# Reading a nanobody interface on FlgN, mutation by mutation

A phenylalanine on a helix of FlgN, a flagellar protein from Hahella, sits in the middle of this site, with leucines, a methionine and several charged residues nearby. The effects described here are what a structure prediction model expects, contacts and outcomes alike, and real binding may differ.

Target sequence: MNTLEAQRCRLQEELALAEKELEELLRTPNPNKTMVNFYSDLLVRNRELIRMIDTHLSQSSHWITDRANSIAKLADGVA

Starting nanobody: DVQLVESGGGLVQPGGSLRLSCAASESLSRYLVMAWYRQGPGEQRELVAVISLDGFASYADSVKGRFTISRDNAKNMVYLLMSNLRPEDTAVYYCNRPTKPPWGQGTQVTVSS

A model of the two together, with the target as the first chain:
Amino acid sequence: MNTLEAQRCRLQEELALAEKELEELLRTPNPNKTMVNFYSDLLVRNRELIRMIDTHLSQSSHWITDRANSIAKLADGVA
Amino acid sequence: DVQLVESGGGLVQPGGSLRLSCAASESLSRYLVMAWYRQGPGEQRELVAVISLDGFASYADSVKGRFTISRDNAKNMVYLLMSNLRPEDTAVYYCNRPTKPPWGQGTQVTVSS
């Protein structure tokens, strides 16, 4: 069953966590460098992965739409 | 209330390897971030490595290239593979969610010739 949509959801949850935790860390006077880097990099990574998933889903939708249009054109040939 | 039990520590010579394990009493899929910490004699507890639910990981500078954190969510396990160990890696190692007490007993790693 749909793994890309589930994966996208998990990536969004991680992104939301990373945004919150990074904001909280940066309010402290000496934030742990490893944690700051972790959340910063997780933000960048998850945004890119979500973009790639969305592009893939759009390409799949266009294929389905193009096939449906081709079938509709054949049906239209009958008056 | 989750229980985290660390194991796999021991005495090892410099340059050696160990794999630490962390067993959770409930599903790790509920925890988006897991980490390993260590505390040497007379030292404050320090972060060693951190990993997201999907396996994205970061490391303290002191262990980069030598340590690898991983997690097996199906088995409720977190691991720390330690390679090329040095005397300064001697510590009690703890597994936990970042900044979440209480801490377990940990597992002792001693690196000595």

Numbering runs sequentially along each chain rather than by an antibody scheme. Initially, the binder's Val33 in CDR1 and Val50, Ser52, Phe56 and Ser58 in CDR2 surround that phenylalanine, FlgN's Phe38. Every mutation is made in the binder, starting from the incumbent, the best design so far.

## 1. Positions 50 and 52

Threonine goes in place of Val50, which touches target Met35 and Phe38, and histidine in place of Ser52, which touches target Phe38 and Leu42. Predicted binding is far weaker. The model cannot place the binder reliably, so added polarity and crowding beside Phe38 are only possible explanations.

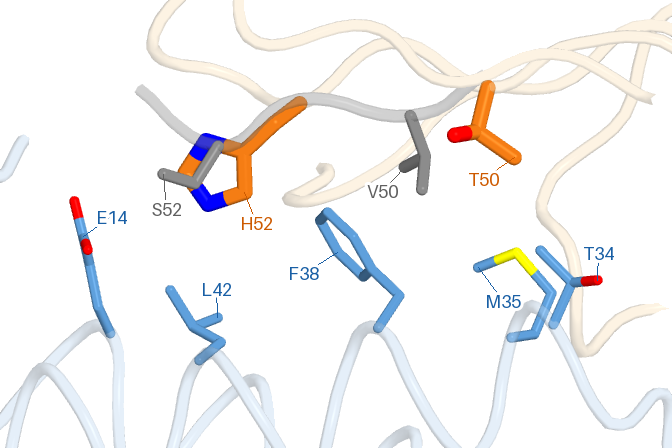
Binder Thr50 and His52 near target Met35, Phe38 and Leu42, with old side chains gray, new ones orange and target residues blue. The close-ups each come from a single predicted structure, whose polar contacts are dashed; the text follows the consensus of the predictions, so the two can differ.

## 2. Positions 52 and 56

This variant has alanine in place of Ser52 and aspartate in place of Phe56, whose ring lies against target Phe38, Asp41, Leu42 and Arg45. It ranks worse. The binder shifts, and Ala52 keeps serine's contacts while Asp56 only grazes the target. Losing the broad aromatic surface is a plausible cause.

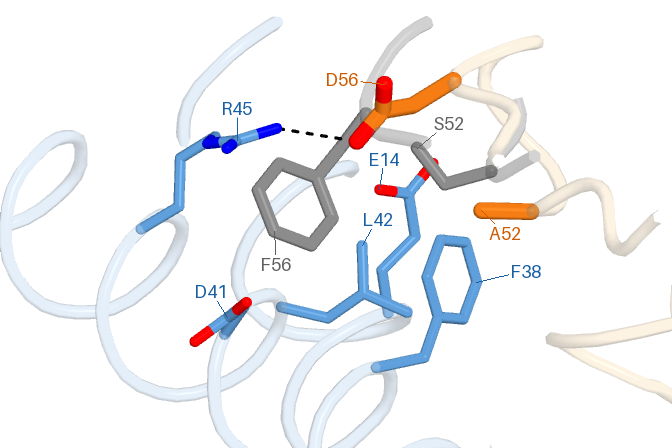
Binder Ala52 and Asp56 with target Phe38, Asp41, Leu42 and Arg45.

## 3. Positions 53 and 58

In CDR2, isoleucine goes in place of Leu53, which brushes target Arg10 and Glu14, and alanine in place of Ser58, against target Phe38. The ranking hardly moves, so the incumbent stays. Ile53 sits more firmly on Glu14 and Ala58 still meets Phe38, as suits two conservative swaps.

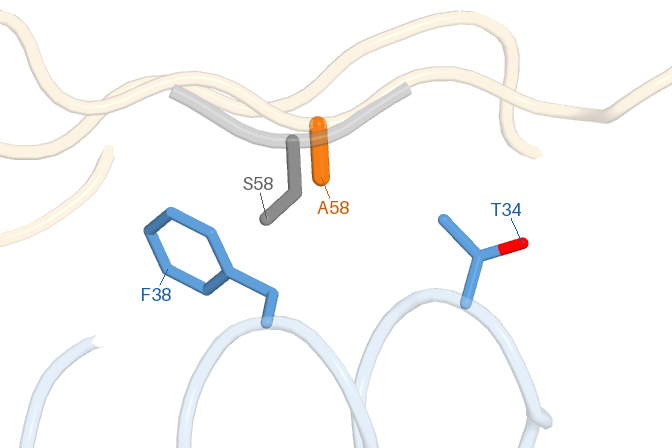
Alanine in place of Ser58, with target Thr34 and Phe38.

## 4. Positions 57 and 58

Alanine in place of Ser58 returns, with threonine in place of Ala57, which only skims target Phe38. The prediction is level, and neither mutation is kept. Both positions meet Phe38 as before, and gains and losses elsewhere may cancel.

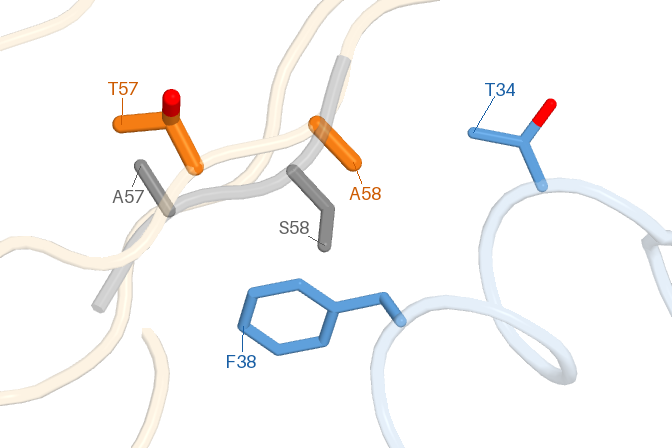
Binder Thr57 and Ala58 with target Thr34 and Phe38.

## 5. Positions 58 and 99

Here alanine in place of Ser58 accompanies leucine in place of Thr99, a CDR3 residue with no consistent partner. The variant comes out ahead in the prediction and becomes the incumbent. Leu99 reaches target Glu24 and Leu25, while binder Leu32 picks up target Ala18 and Leu42. The longer hydrophobic side chain probably extends the interface, although it is not tested alone.

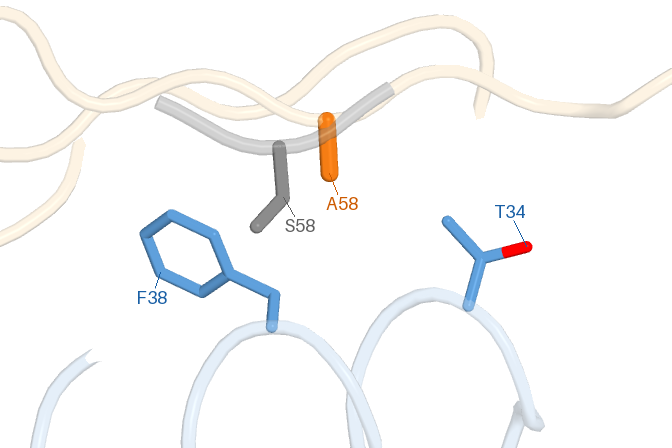
Alanine in place of Ser58, beside target Thr34 and Phe38.

## 6. Positions 51 and 53

Serine in place of Ile51 and threonine in place of Leu53 alter CDR2 residues that lightly touch target Phe38 and Glu14, respectively. Predicted binding is about the same, and the incumbent holds. Thr53 hydrogen-bonds to Glu14, but binder Asp54 also approaches that glutamate, and repulsion may offset the gain.

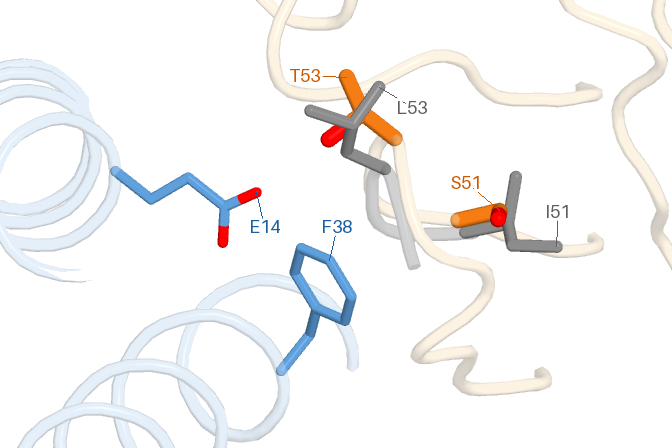
Binder Ser51 and Thr53 with target Glu14 and Phe38.

## 7. Positions 57 and 99

Next come phenylalanine in place of Ala57, at the fringe of target Phe38, and isoleucine in place of Leu99, on target Glu24 and Leu25. The pair ranks about level and is dropped. Phe57 remains peripheral despite its size. Ile99 keeps both partners and adds target Glu21, suggesting that either aliphatic shape fits.

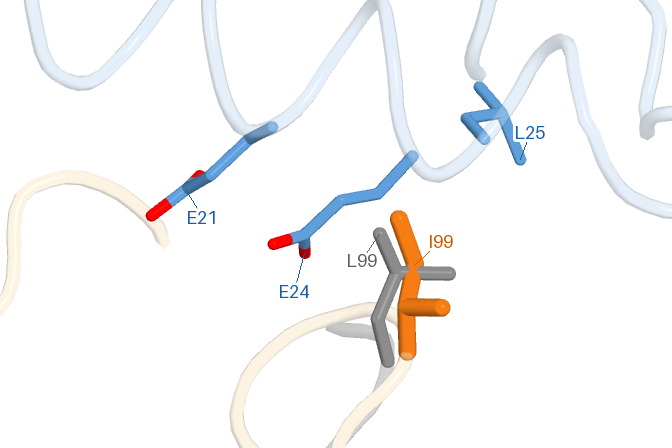
Isoleucine in place of Leu99, with target Glu21, Glu24 and Leu25.

## 8. Positions 33 and 53

Threonine goes in place of Val33, now against target Phe38 and Tyr39, and valine in place of Leu53, which grazes target Glu14. This is a better predicted binder, and both mutations carry forward. Thr33 retains Phe38 and hydrogen-bonds to target Glu21, while Val53 settles against Glu14. Threonine offers valine's shape plus a hydroxyl, which seems suited to this boundary between aromatic and acidic residues, though either mutation could be responsible.

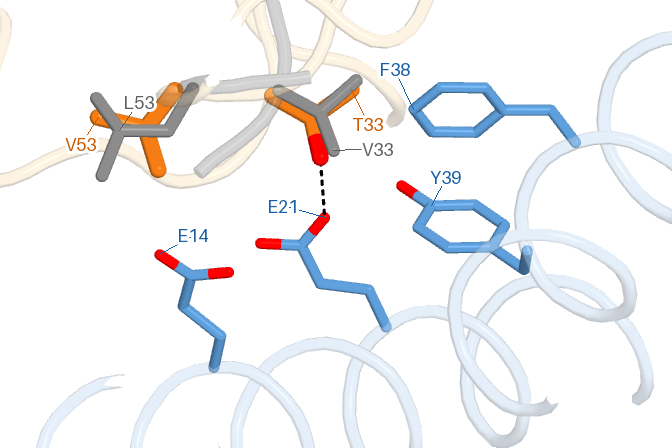
Binder Thr33 and Val53 with target Glu14, Glu21, Phe38 and Tyr39.

## 9. Positions 53 and 99

This variant puts proline in place of Val53, on target Glu14, and phenylalanine in place of Leu99, on target Glu24 and Leu25. It comes out behind in the prediction. Pro53 keeps Glu14, Phe99 holds only Leu25, and binder Leu32 loses target Glu14, Leu17 and Ala18. A constrained backbone or a bulkier ring could be disturbing the fit.

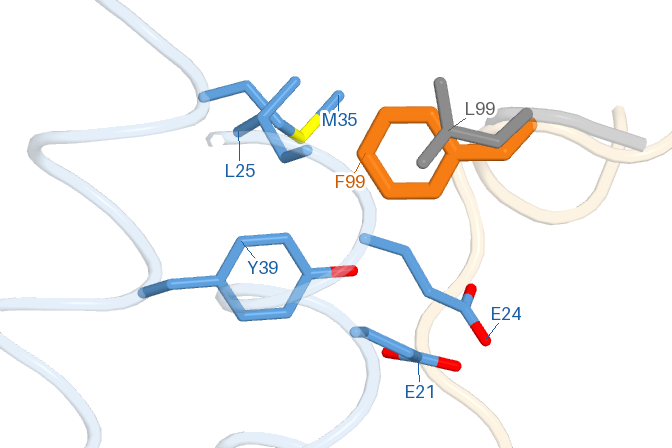
Phenylalanine in place of Leu99, with target Glu21, Glu24 and Leu25.

## 10. Positions 31 and 101

Isoleucine in place of Tyr31 (CDR1) and threonine in place of Pro101 (CDR3) change two residues without lasting target contacts. Predicted binding is stronger, making this the incumbent. Neither new residue engages FlgN, although binder Thr33 gains a hydrogen bond to target Tyr39 and binder Leu32 leaves target Leu42. Direct contacts do not explain the gain; altered loop shape might.

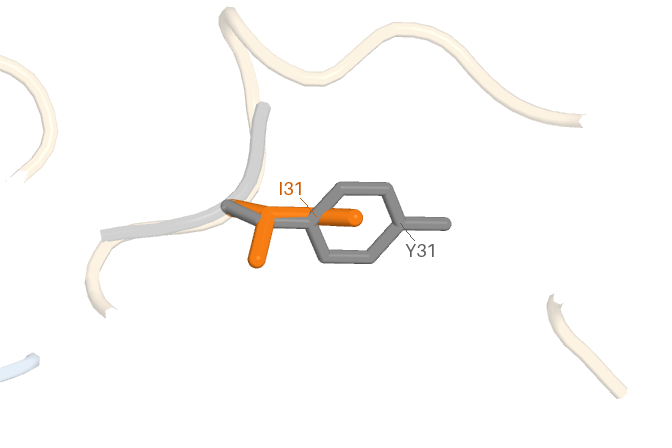
Isoleucine in place of Tyr31, with no target residue near enough to draw.

## 11. Positions 32 and 51

Tryptophan goes in place of Leu32, which lies along target Glu14, Leu17, Ala18 and Glu21, and leucine in place of Ile51, marginal to target Phe38. Together they are predicted to destabilize the complex. Leu51 stays marginal, Trp32 finds no stable contact, and binder Thr33 loses its bond to target Tyr39. The indole may be too large for leucine's seat.

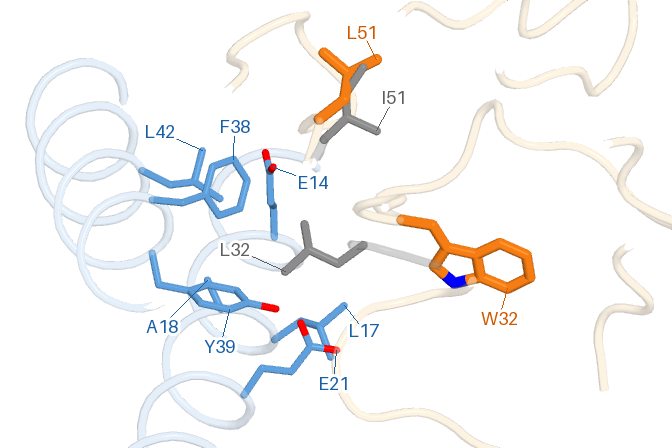
Binder Trp32 and Leu51 with target Glu14, Leu17, Ala18, Glu21 and Phe38.

## 12. Positions 33 and 99

Valine goes in place of Thr33, which hydrogen-bonds to target Glu21 and Tyr39, and glycine in place of Leu99, now touching target Glu24, Leu25 and Thr28. The result is a poorer predicted binder. Val33 still meets target Phe38 but has no hydroxyl to offer, and Gly99 loses hold of the target. Both losses may contribute.

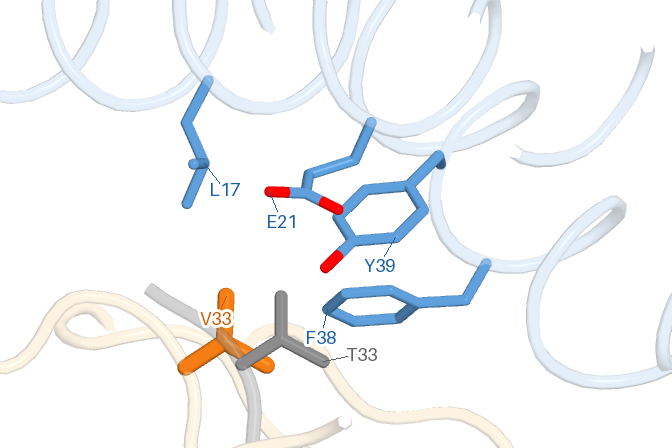
Valine in place of Thr33, with target Glu21, Phe38 and Tyr39.

## 13. Positions 56 and 99

Glutamate in place of Phe56 replaces the ring spanning target Phe38 to Arg45, and serine in place of Leu99 replaces the side chain on target Leu25. The prediction is essentially a tie, and the incumbent stays. Ser99 disengages, but Glu56 lies against target Leu42 and forms a salt bridge with Arg45, while binder Asp54 pairs with target Arg10. These charge pairs may compensate for lost packing.

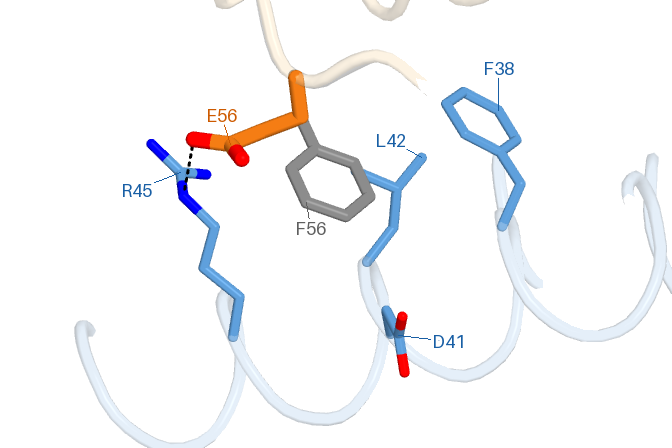
Glutamate in place of Phe56, with target Phe38, Asp41, Leu42 and Arg45.

## 14. Positions 32 and 52

Valine goes in place of Leu32, along the target helix from Glu14 to Glu21, and lysine in place of Ser52, against target Phe38 and Leu42. The variant ranks far worse. Val32 reaches only target Glu14 and Leu17. Lys52 forms a salt bridge with Glu14 but sits near the positive target Arg45, and binder Phe56 loses Leu42 and Arg45. Crowding and repulsion probably compound the reduced packing.

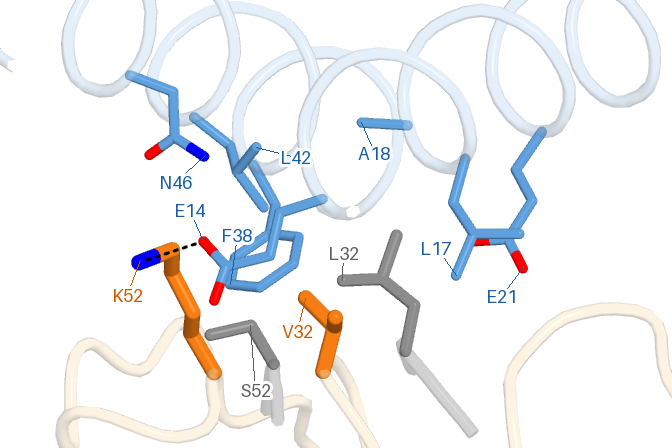
Binder Val32 and Lys52 with target Glu14, Leu17, Phe38 and Leu42.

## 15. Positions 32 and 33

Tyrosine in place of Leu32 and histidine in place of Thr33 change both CDR1 residues that contact target Glu21. Predicted binding changes little, and neither is adopted. Tyr32 hydrogen-bonds to target Glu13 and His33 to target Glu14, while binder Leu99 leaves target Glu24 and Leu25. One set of contacts appears to substitute for another.

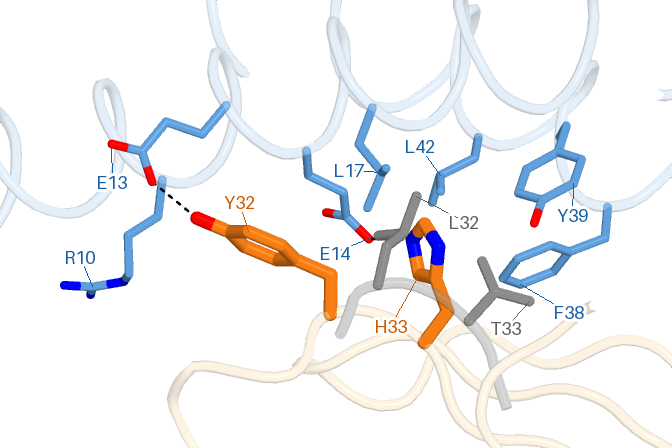
Binder Tyr32 and His33 with target Glu13, Glu14, Leu17 and Phe38.

## 16. Positions 54 and 98

Serine goes in place of Asp54, close to the likewise negative target Glu14, and glycine in place of Pro98, which rests on target Met35. The variant ranks alongside the incumbent, which remains. Ser54 hydrogen-bonds to target Glu14 and Arg45, but Gly98 disengages and binder Leu99 loses target Glu24 and Leu25. A looser CDR3 may cancel a gain in CDR2.

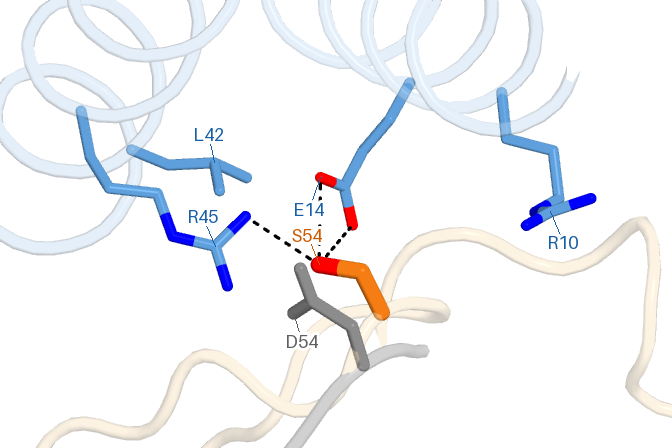
Serine in place of Asp54, with target Arg10, Glu14 and Arg45.

## 17. Positions 32 and 99

Isoleucine goes in place of Leu32, on target Glu14, Leu17, Ala18 and Glu21, and glycine in place of Leu99, on target Glu24, Leu25 and Thr28. Predicted binding is weaker. Ile32 misses Glu21 and Gly99 keeps none of leucine's partners, so uncompensated loss of packing is the likely reason.

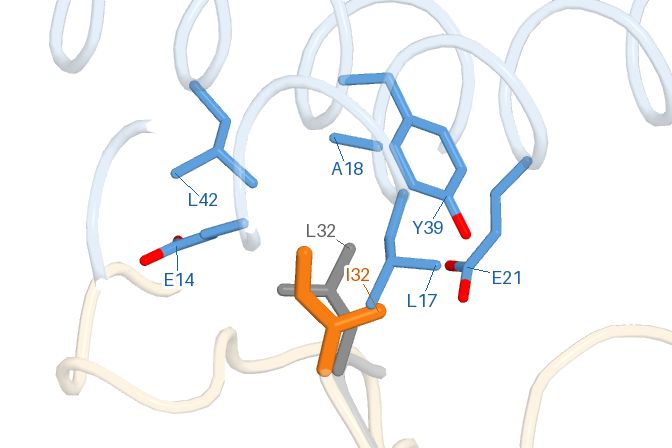
Isoleucine in place of Leu32, with target Glu14, Leu17, Ala18 and Glu21.

## What the predictions favor

The best design is variant 10, a far better predicted binder than the start. It carries Ile31, Thr33, Val53, Ala58, Leu99 and Thr101.

Final sequence: DVQLVESGGGLVQPGGSLRLSCAASESLSRILTMAWYRQGPGEQRELVAVISVDGFAAYADSVKGRFTISRDNAKNMVYLLMSNLRPEDTAVYYCNRPLKTPWGQGTQVTVSS

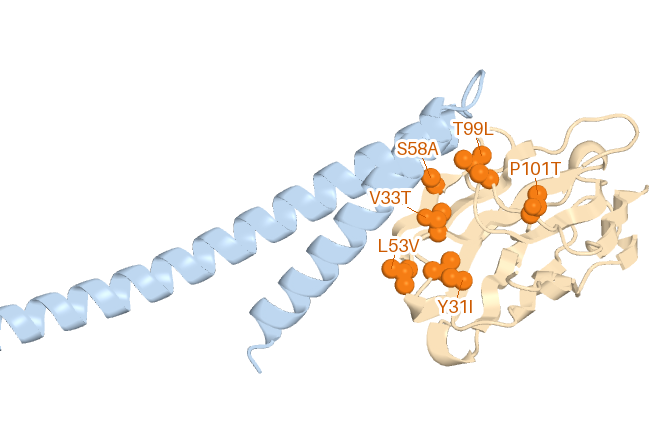
The final complex, with FlgN pale blue, the binder pale orange and side chains that differ from the start as orange spheres.

The predictions favor a compact, largely nonpolar surface over FlgN's Met35, Phe38 and Leu42, supplied by binder Leu47, Val50, Phe56, Ala58, Pro98 and a small residue at 52. Glutamate at 56, paired with target Arg45, looks like a workable alternative to the ring.

Around that center, they favor leucine at binder position 32, threonine at 33 to hydrogen-bond with target Glu21 and Tyr39, and valine at 53 against target Glu14. Leucine or isoleucine at 99 reaches target Leu25, although variants that gain polar contacts elsewhere can lose this contact and stay level.

The main thing to avoid is a large side chain at 52, present in both of the steepest predicted drops. Tryptophan at 32, proline at 53, aspartate at 56 and glycine or phenylalanine at 99 also appear only in poorer predicted binders. All mutations come in pairs, so these preferences for single positions remain inferences.